User: The target is the RteC protein from Bacteroides.

Target sequence: MNNTIIIAQRAYDCTSVSVNNISRACKEIQEFFLHCNNITELCNSMDTPTICNVLSLLLAGNLSLVKDLSLGKRTELEDAFQILLSDILLNAKKCGIMAQRIGEMTARAKK

Starting minibinder: RARSGFAALLEALLDLEELQEYIEEFRRNGASRRLLRRRRRIRRLARRFQAAERAYEAEQRRRRR

Backbone model:
């Protein structure tokens, strides 16, 4: 639905965040999400620099965007995080479905 | 220790790169010998994702009232 996010008057394409970027971002925030029930709680548990790190990892796979993202308002950063993580969770559902199909098909193979 | 479905789902994302590698190999080569050898691992990962997703969705429905 939404393929672009705006932070500090800059546009970032978020159409397809790579699986590698997702893994790196989740490792960065692992300590925070263990105590959270939803995206809003996760967002509130992190300070602004941490959110900037996570967004840069998701968008670029590294911390190259942190300087520019740090110019954004906290509310802009929170909104972007919610949009991106929501899309990631939806796409993860699709990956889980495909993995289940693969598991079923490999079980039918004899070896 | 019971963790939330949300936390479980995000923990499952840590394995997403491995899962994507299996999906890509299946698309390219079908039920290859490597995938057959790893079939229990693949099913375990898939079940973990599905269980976490169901728990998360159930939690969200309860909280929207």
């Amino acid at each position: 639905m939404n393929n672009t996010i705006i932070i500090a008057q800059r546009a970032y394409d978020c159409t397809s965040v790579s699986v590698n970027n997702i893994s790196r971002a989740c490792k960065e925030i692992q300590e925070f999400f263990l105590h959270c029930n939803n995206i809003t709680e996760l967002c509130n548990s992190m300070d602004t620099p941490t959110i900037c790190n996570v967004l840069s990892l998701l968008l670029a796979g590294n911390l190259s965007l942190v300087k520019d993202l740090s110019l954004g308002k906290r509310t802009e950063l929170e909104d972007a995080f919610q949009i991106l993580l929501s899309d990631i969770l939806l796409n993860a559902k699709k990956c889980g479905i495909m993995a289940q199909r693969i598991g079923e098909m490999t079980a039918r193979a004899k070896k | 220790r019971a963790r939330s479905g949300f936390a479980a789902l995000l923990e499952a994302l840590l394995d997403l790169e491995e899962l994507q590698e299996y999906i890509e190999e299946f698309r390219r080569n079908g039920a290859s010998r490597r995938l057959l050898r790893r079939r229990r691992r693949i099913r375990r990962l898939a079940r973990r994702f599905q269980a976490a997703e169901r728990a998360y969705e159930a939690e969200q429905r309860r909280r929207r009232r």

Every gain, loss or unchanged result described here is a computational estimate, as is every structure, and none is a measurement.

The first step is L10M in the binder's first helix, where leucine rests against target F33. What happens?

Reply: The design ranks higher and becomes the working design. M10 keeps the contact with target F33 and also reaches L85. Methionine is longer and more flexible than leucine, which probably lets it span both hydrophobic side chains.

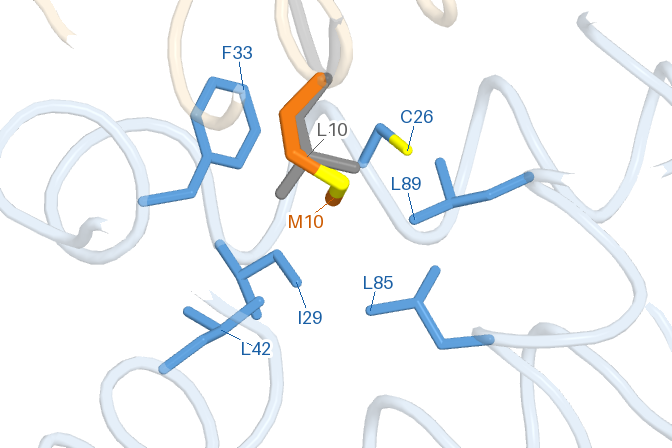
L10M near target F33 and L85, with the old side chain gray, the new one orange and target residues blue. Dashes in these pictures mark polar contacts in a single prediction; a bond that most other predictions lack is treated as absent in the text.

User: Next come L9M and R27K, both in the first helix. L9 touches target L89, while R27 has no lasting contact with the target.

Reply: This is expected to be a weaker binder, so neither replacement stays. M9 still touches target L89, and K27 likewise finds no partner. The contacts do not explain the drop or show which replacement causes it.

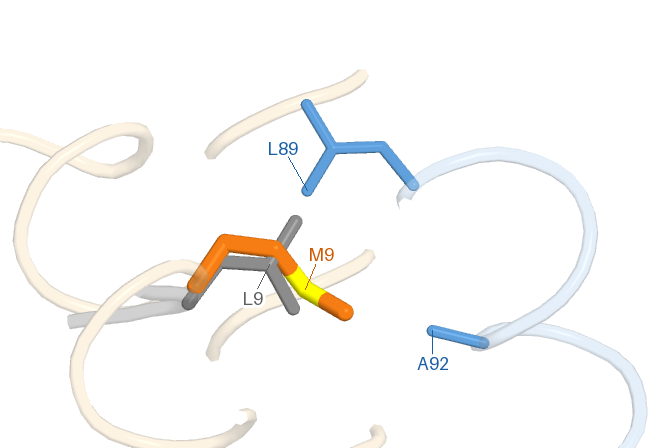
L9M beside target L89 and A92.

User: What about E17P with F49L? In the first helix, E17 lies against target V19 and N20 and hydrogen-bonds to N20. In the second, F49 sits on target G96.

Reply: The pair ranks higher, and both join the working design. P17 gives up the hydrogen bond and meets target V19 and S23, while L49 rests on A92. Binder Y22, I23 and R39 gain contacts with target I102, A99 and G103 respectively, as E11 and L19 lose some. Proline can bend a helix and leucine is smaller than phenylalanine, so the binder may settle differently, but neither replacement can be credited alone.

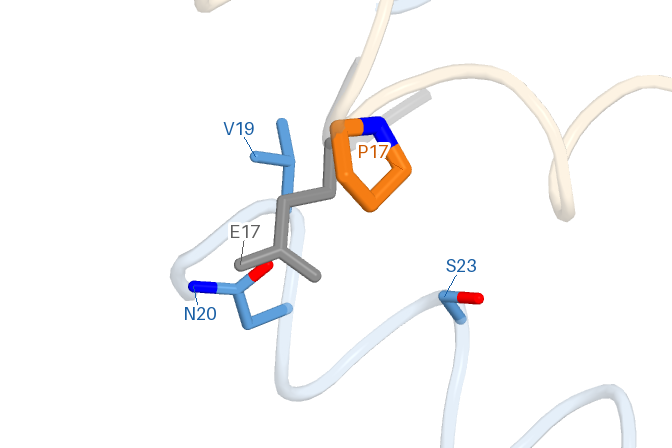
E17P with target V19, N20 and S23.

User: And R3P with E11K? R3, in the opening loop, grazes target L34, and E11, in the first helix, brushes target Q30 and F33.

Reply: The ranking is about the same, and the working design stands. P3 makes no stable contact, and K11 only skims target F33. Both positions seem peripheral, which would explain why even a charge reversal is tolerated.

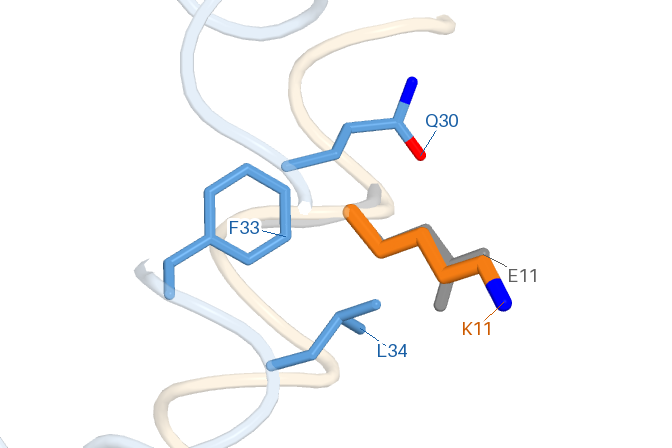
E11K near target Q30, F33 and L34.

User: The next step pairs F6H with R39E. F6, early in the first helix, nestles among target C36, N37, N38, I39 and L42. R39, in the second helix, lies along target G103, T106 and A107.

Reply: It ranks far lower and is discarded. The complex cannot be placed with confidence, so there are no new contacts to read. A polar histidine may suit the partly hydrophobic pocket poorly, and position 39 reverses its charge, but the two effects cannot be separated.

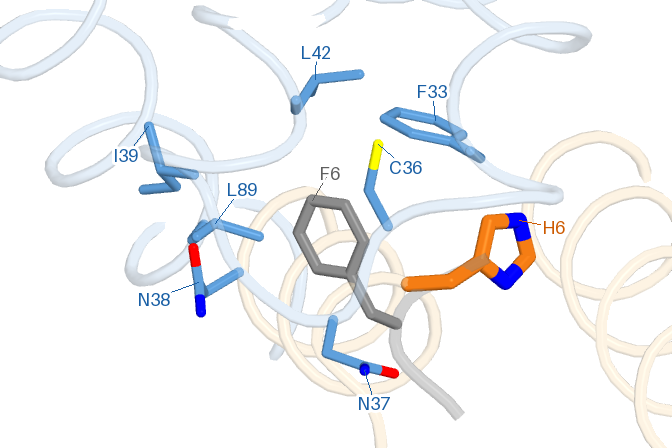
F6H and the target site around C36, N37, I39 and L42.

User: How does E53L fare? E53, in the second helix, lies against target K93 and forms a salt bridge with it.

Reply: A weaker binder is expected, so E53 stays. L53 still touches target K93 but cannot pair with its positive charge. Losing the salt bridge probably outweighs a new contact between binder F6 and target L85.

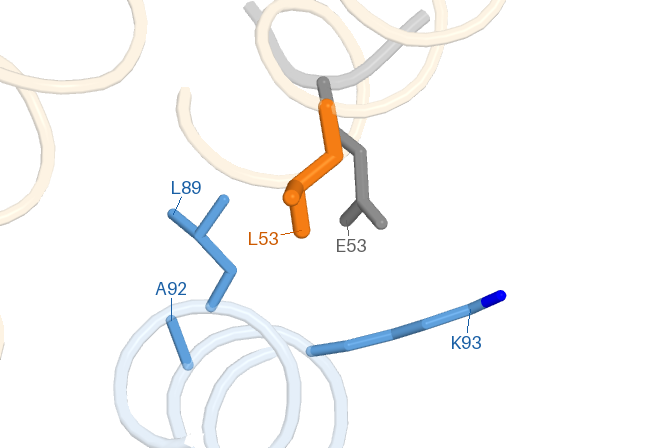
E53L beside target L89, A92 and K93.

User: Now take S4H and F26V. S4, in the opening loop, hydrogen-bonds to the backbone of target C36. F26, in the first helix, covers target I102 and M105.

Reply: Together they rank lower, and neither is kept. H4 hydrogen-bonds to target N37 instead, and the smaller V26 keeps I102 but loses M105. Binder E11 regains target F33 and L34. Either the lost backbone bond or the reduced hydrophobic cover could be responsible.

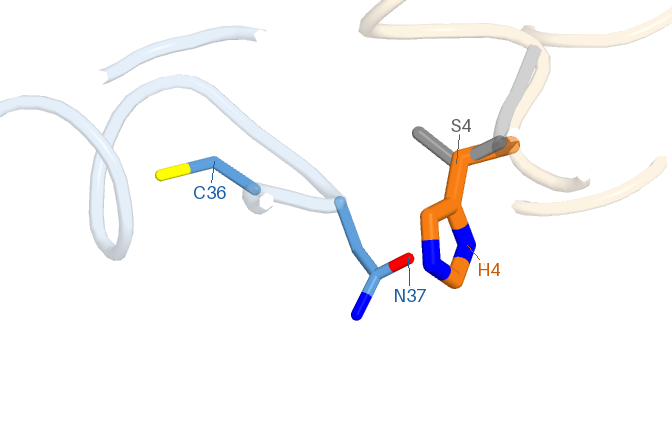
S4H next to target C36 and N37.

User: What of I23V, L36R and E53I together? I23, in the first helix, contacts target C95, M98, A99 and I102. In the second helix, L36 touches target T106, and E53 has its salt bridge to K93.

Reply: This combination ranks lower and is set aside. V23 no longer reaches target C95, R36 has no consistent partner, and I53 touches A92 and K93 without a charge pair. The missing salt bridge is a plausible cause, given E53L, though the other replacements may contribute.

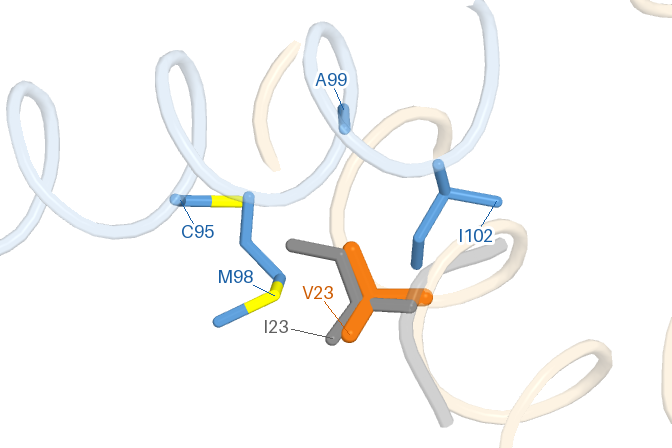
I23V among target C95, M98, A99 and I102.

User: And E53I alone, replacing that same partner of target K93?

Reply: It too is expected to be a weaker binder, and is dropped. I53 meets target A92 and K93, and binder Y56 gains target L89, but M10 loses L85 and L13 loses L89. Two different hydrophobic residues now fall short here, suggesting that the negative charge matters.

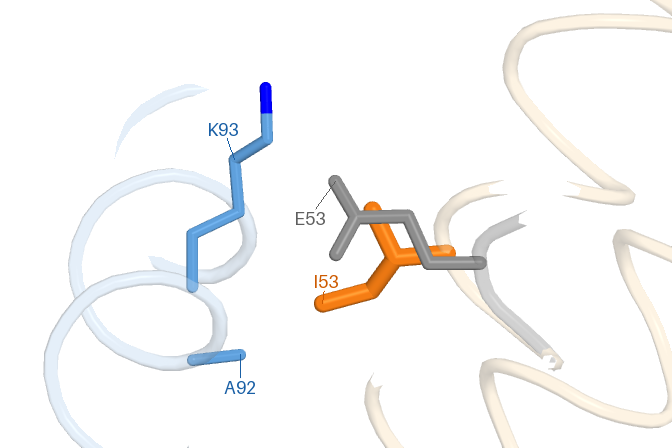
E53I beside target A92 and K93.

User: Next are L9H and R43Q. L9 touches target L89, and R43, in the second helix, lies over target G103.

Reply: The ranking hardly moves, so the working design stays as it is. H9 and Q43 keep the same partners, and binder A46 picks up target G96. Neither position appears to need its original chemistry, at least in this pairing.

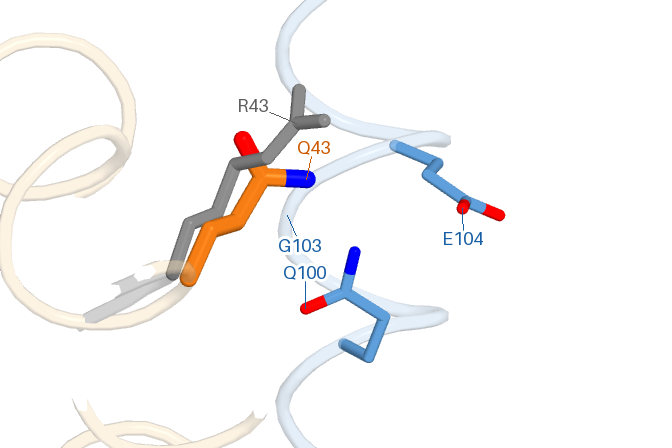
R43Q near target Q100, G103 and E104.

User: What does L36R do by itself, where leucine touches target T106?

Reply: It ranks about level and is not adopted. R36 touches target T106 and K110. Arginine's long stem can probably stand in for leucine, while any benefit of the added contact may be offset by bringing two positive charges together.

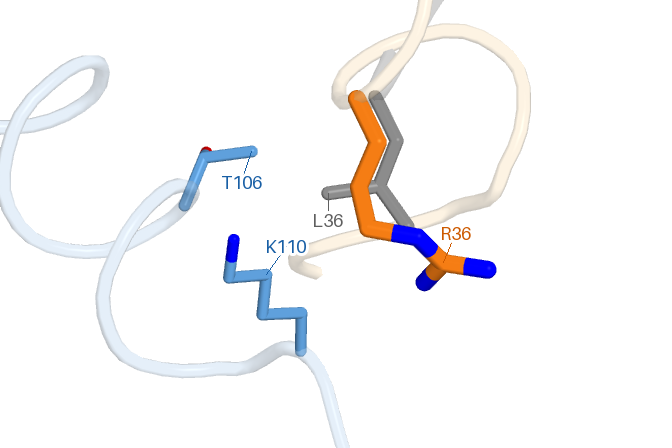
L36R with target T106 and K110.

User: And F6L? The phenylalanine contacts target C36, N37, N38, I39 and L42.

Reply: The design ranks lower, so F6 remains. L6 keeps target N38, I39 and L42 but loses C36 and N37. Nearby binder residues A7, M10 and L13 each lose a contact, although M10 and Y56 gain others. Leucine is hydrophobic but seems too small to fill the site as the ring does.

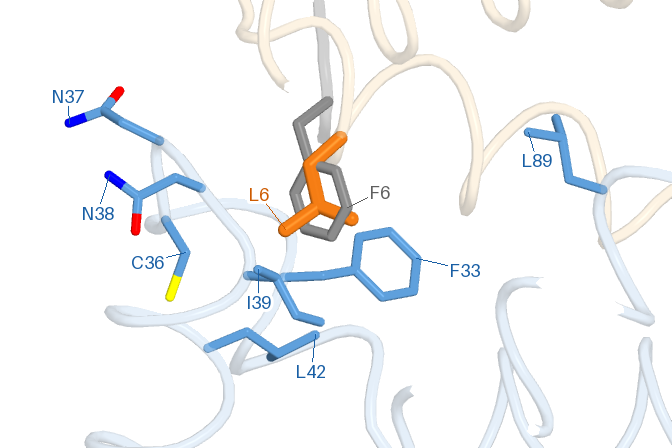
F6L among target C36, N37, N38, I39 and L42.

User: This step makes R39N, R47K and Q50L, all in the second helix. R39 lies along target G103, T106 and A107. R47 just grazes target Q100, and Q50 only brushes G96, I97 and Q100.

Reply: The result is expected to be a stronger binder, and all three enter the working design. N39 hydrogen-bonds to the backbone of target G103 and touches A107, while K47 has no lasting contact. L50 sits firmly against target G96, I97 and Q100, and binder A46 gains A99. The new hydrogen bond and the closer hydrophobic fit are both plausible reasons, but neither is tested alone.

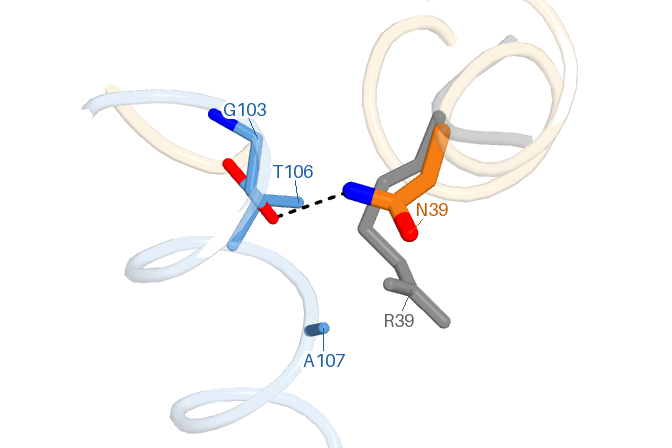
R39N with target G103, T106 and A107.

User: What about R63N, near the end of the second helix? R63 touches target N37 and hydrogen-bonds to it.

Reply: The ranking is essentially unchanged, and R63 is retained. The shorter N63 loses hold of the target, so that hydrogen bond probably contributes little, as is common near a flexible chain end.

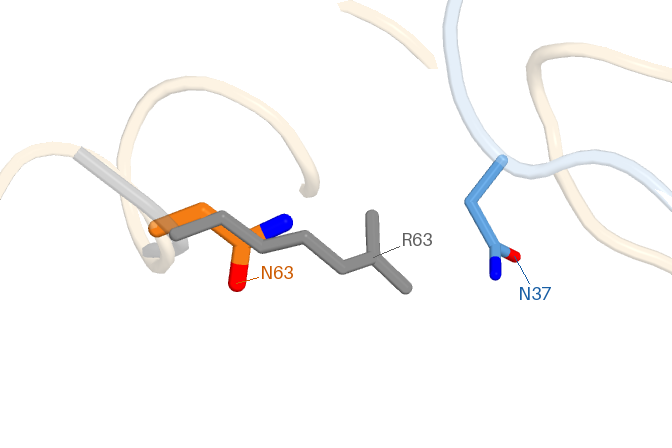
R63N near target N37.

User: Now E11K, N39E and E53P. E11 skims target Q30, F33 and L34. N39 bonds to the backbone of target G103 and touches A107, and E53 pairs with target K93.

Reply: A much weaker binder is expected, and none is carried forward. K11 makes the same faint contacts. E39 trades the backbone bond for a salt bridge to target K110, whose charge now also sits close to binder R40. P53 loses contact with the target, and binder E57 loses its own salt bridge to K93. Proline may distort the second helix while removing a useful charge, though E39 could share the blame.

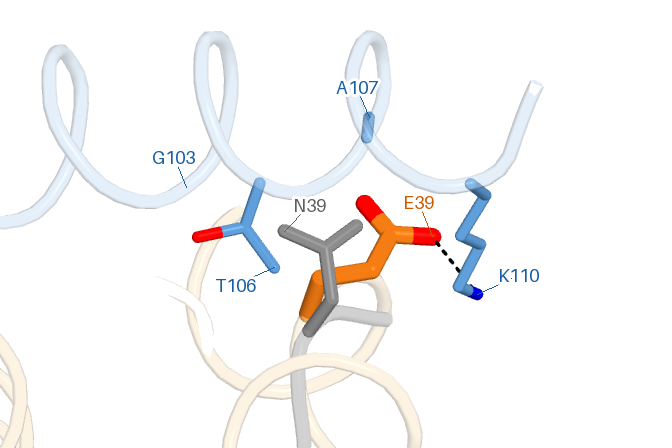
N39E with target G103, T106, A107 and K110.

User: How about A31I with L36R? A31, in the loop between the helices, lightly touches target T106 and A109. L36 now contacts target T106 and K110.

Reply: They rank about the same, leaving the working design in place. I31 fits more closely against target T106 and A109, but R36 keeps only T106, and binder N39 loses A107. The gains and losses may cancel.

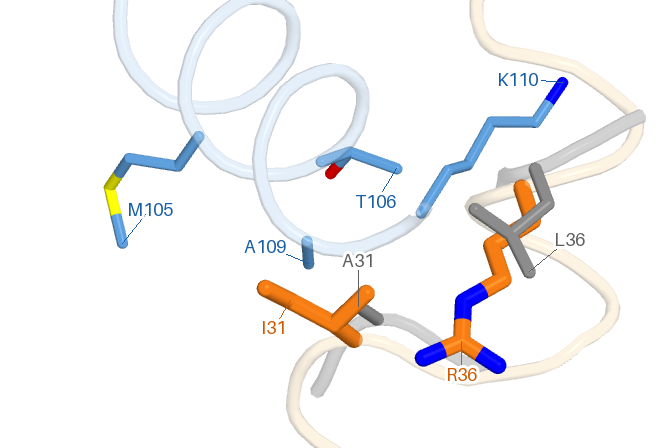
A31I and L36R near target T106, A109 and K110.

User: And I23V with K47R? I23 contacts target C95, M98, A99 and I102, while K47 has no regular partner.

Reply: No real change in binding is predicted, and neither is taken up. V23 loses target C95, R47 stays free, and binder L14, L19 and L36 each shed a contact. Valine apparently preserves enough of the hydrophobic fit, which supports E53I as the main problem in the earlier step containing I23V.

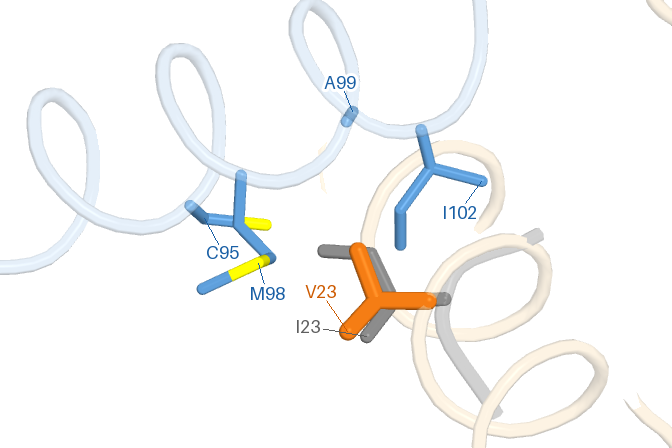
I23V against target C95, M98, A99 and I102.

User: What does R43Q do alone, with arginine lying over target G103?

Reply: It ranks alongside the working design, which keeps R43. Q43 hydrogen-bonds to the backbone of target A99. Binder N39 and L50 gain contacts, while N39 loses target A107 and A46 loses A99. This looks like an even exchange.

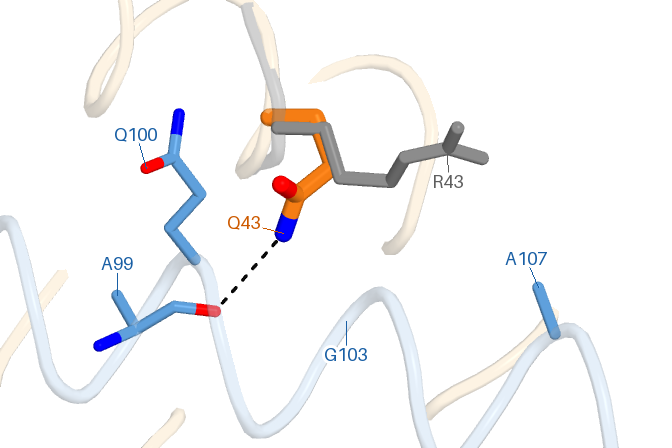
R43Q near target A99, Q100 and G103.

User: And A31I with R43Q, where A31 brushes target T106 and A109 and R43 covers target G103?

Reply: Again the ranking holds steady, so neither is added. I31 rests against target T106 and A109, Q43 lies on G103, and binder Q60 gains a hydrogen bond to the backbone of target N37. Extra contacts at these edges seem to add little.

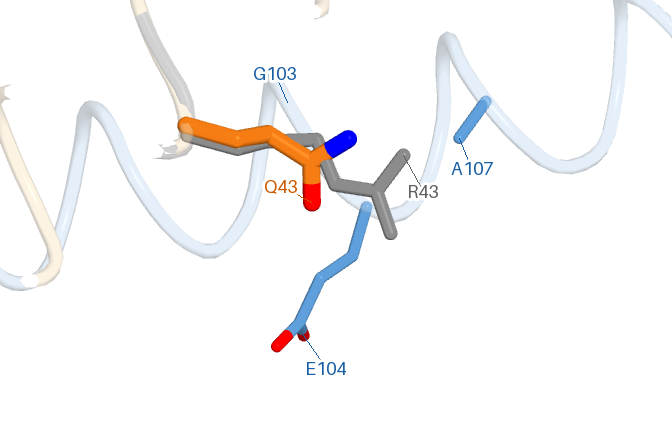
R43Q beside target G103, E104 and A107.

User: Which design comes out best, and what does this target want from a binder?

Reply: The best carries L10M, E17P, R39N, R47K, F49L and Q50L. It ranks far higher than the start, with a confidently predicted interface.

Final sequence: RARSGFAALMEALLDLPELQEYIEEFRRNGASRRLLRRNRRIRRLAKRLLAAERAYEAEQRRRRR

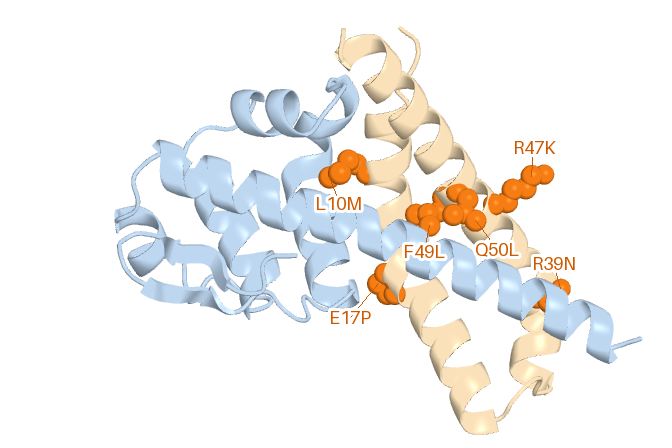
The whole final complex, with the target pale blue, the binder pale orange and side chains that differ from the start as orange spheres.

The predictions favor a hydrophobic face on the binder's first helix, with a large aromatic residue at position 6 against target C36 through I39 and L42, and methionine at 10 spanning target F33 and L85. Binder L13 and L16 continue that face across target I22, while I23 and F26 cover the region from target C95 to M105. On the second helix, the predictions favor glutamate at 53, which joins E57 in pairing with target K93.

They also favor two sets of replacements, supported only as groups. One is P17 by target V19 and S23 with L49 on target A92. The other has N39 bonding to the backbone of target G103 and L50 against target G96, I97 and Q100, accompanied by K47. Binder positions 3, 11, 31, 36, 43, 47 and 63 appear more tolerant.

The clearest things to avoid are shrinking F6 and exchanging E53 for a hydrophobic residue. Histidine at 6, glutamate at 39 and proline at 53 also warrant caution, since each appears only in combinations that rank far lower.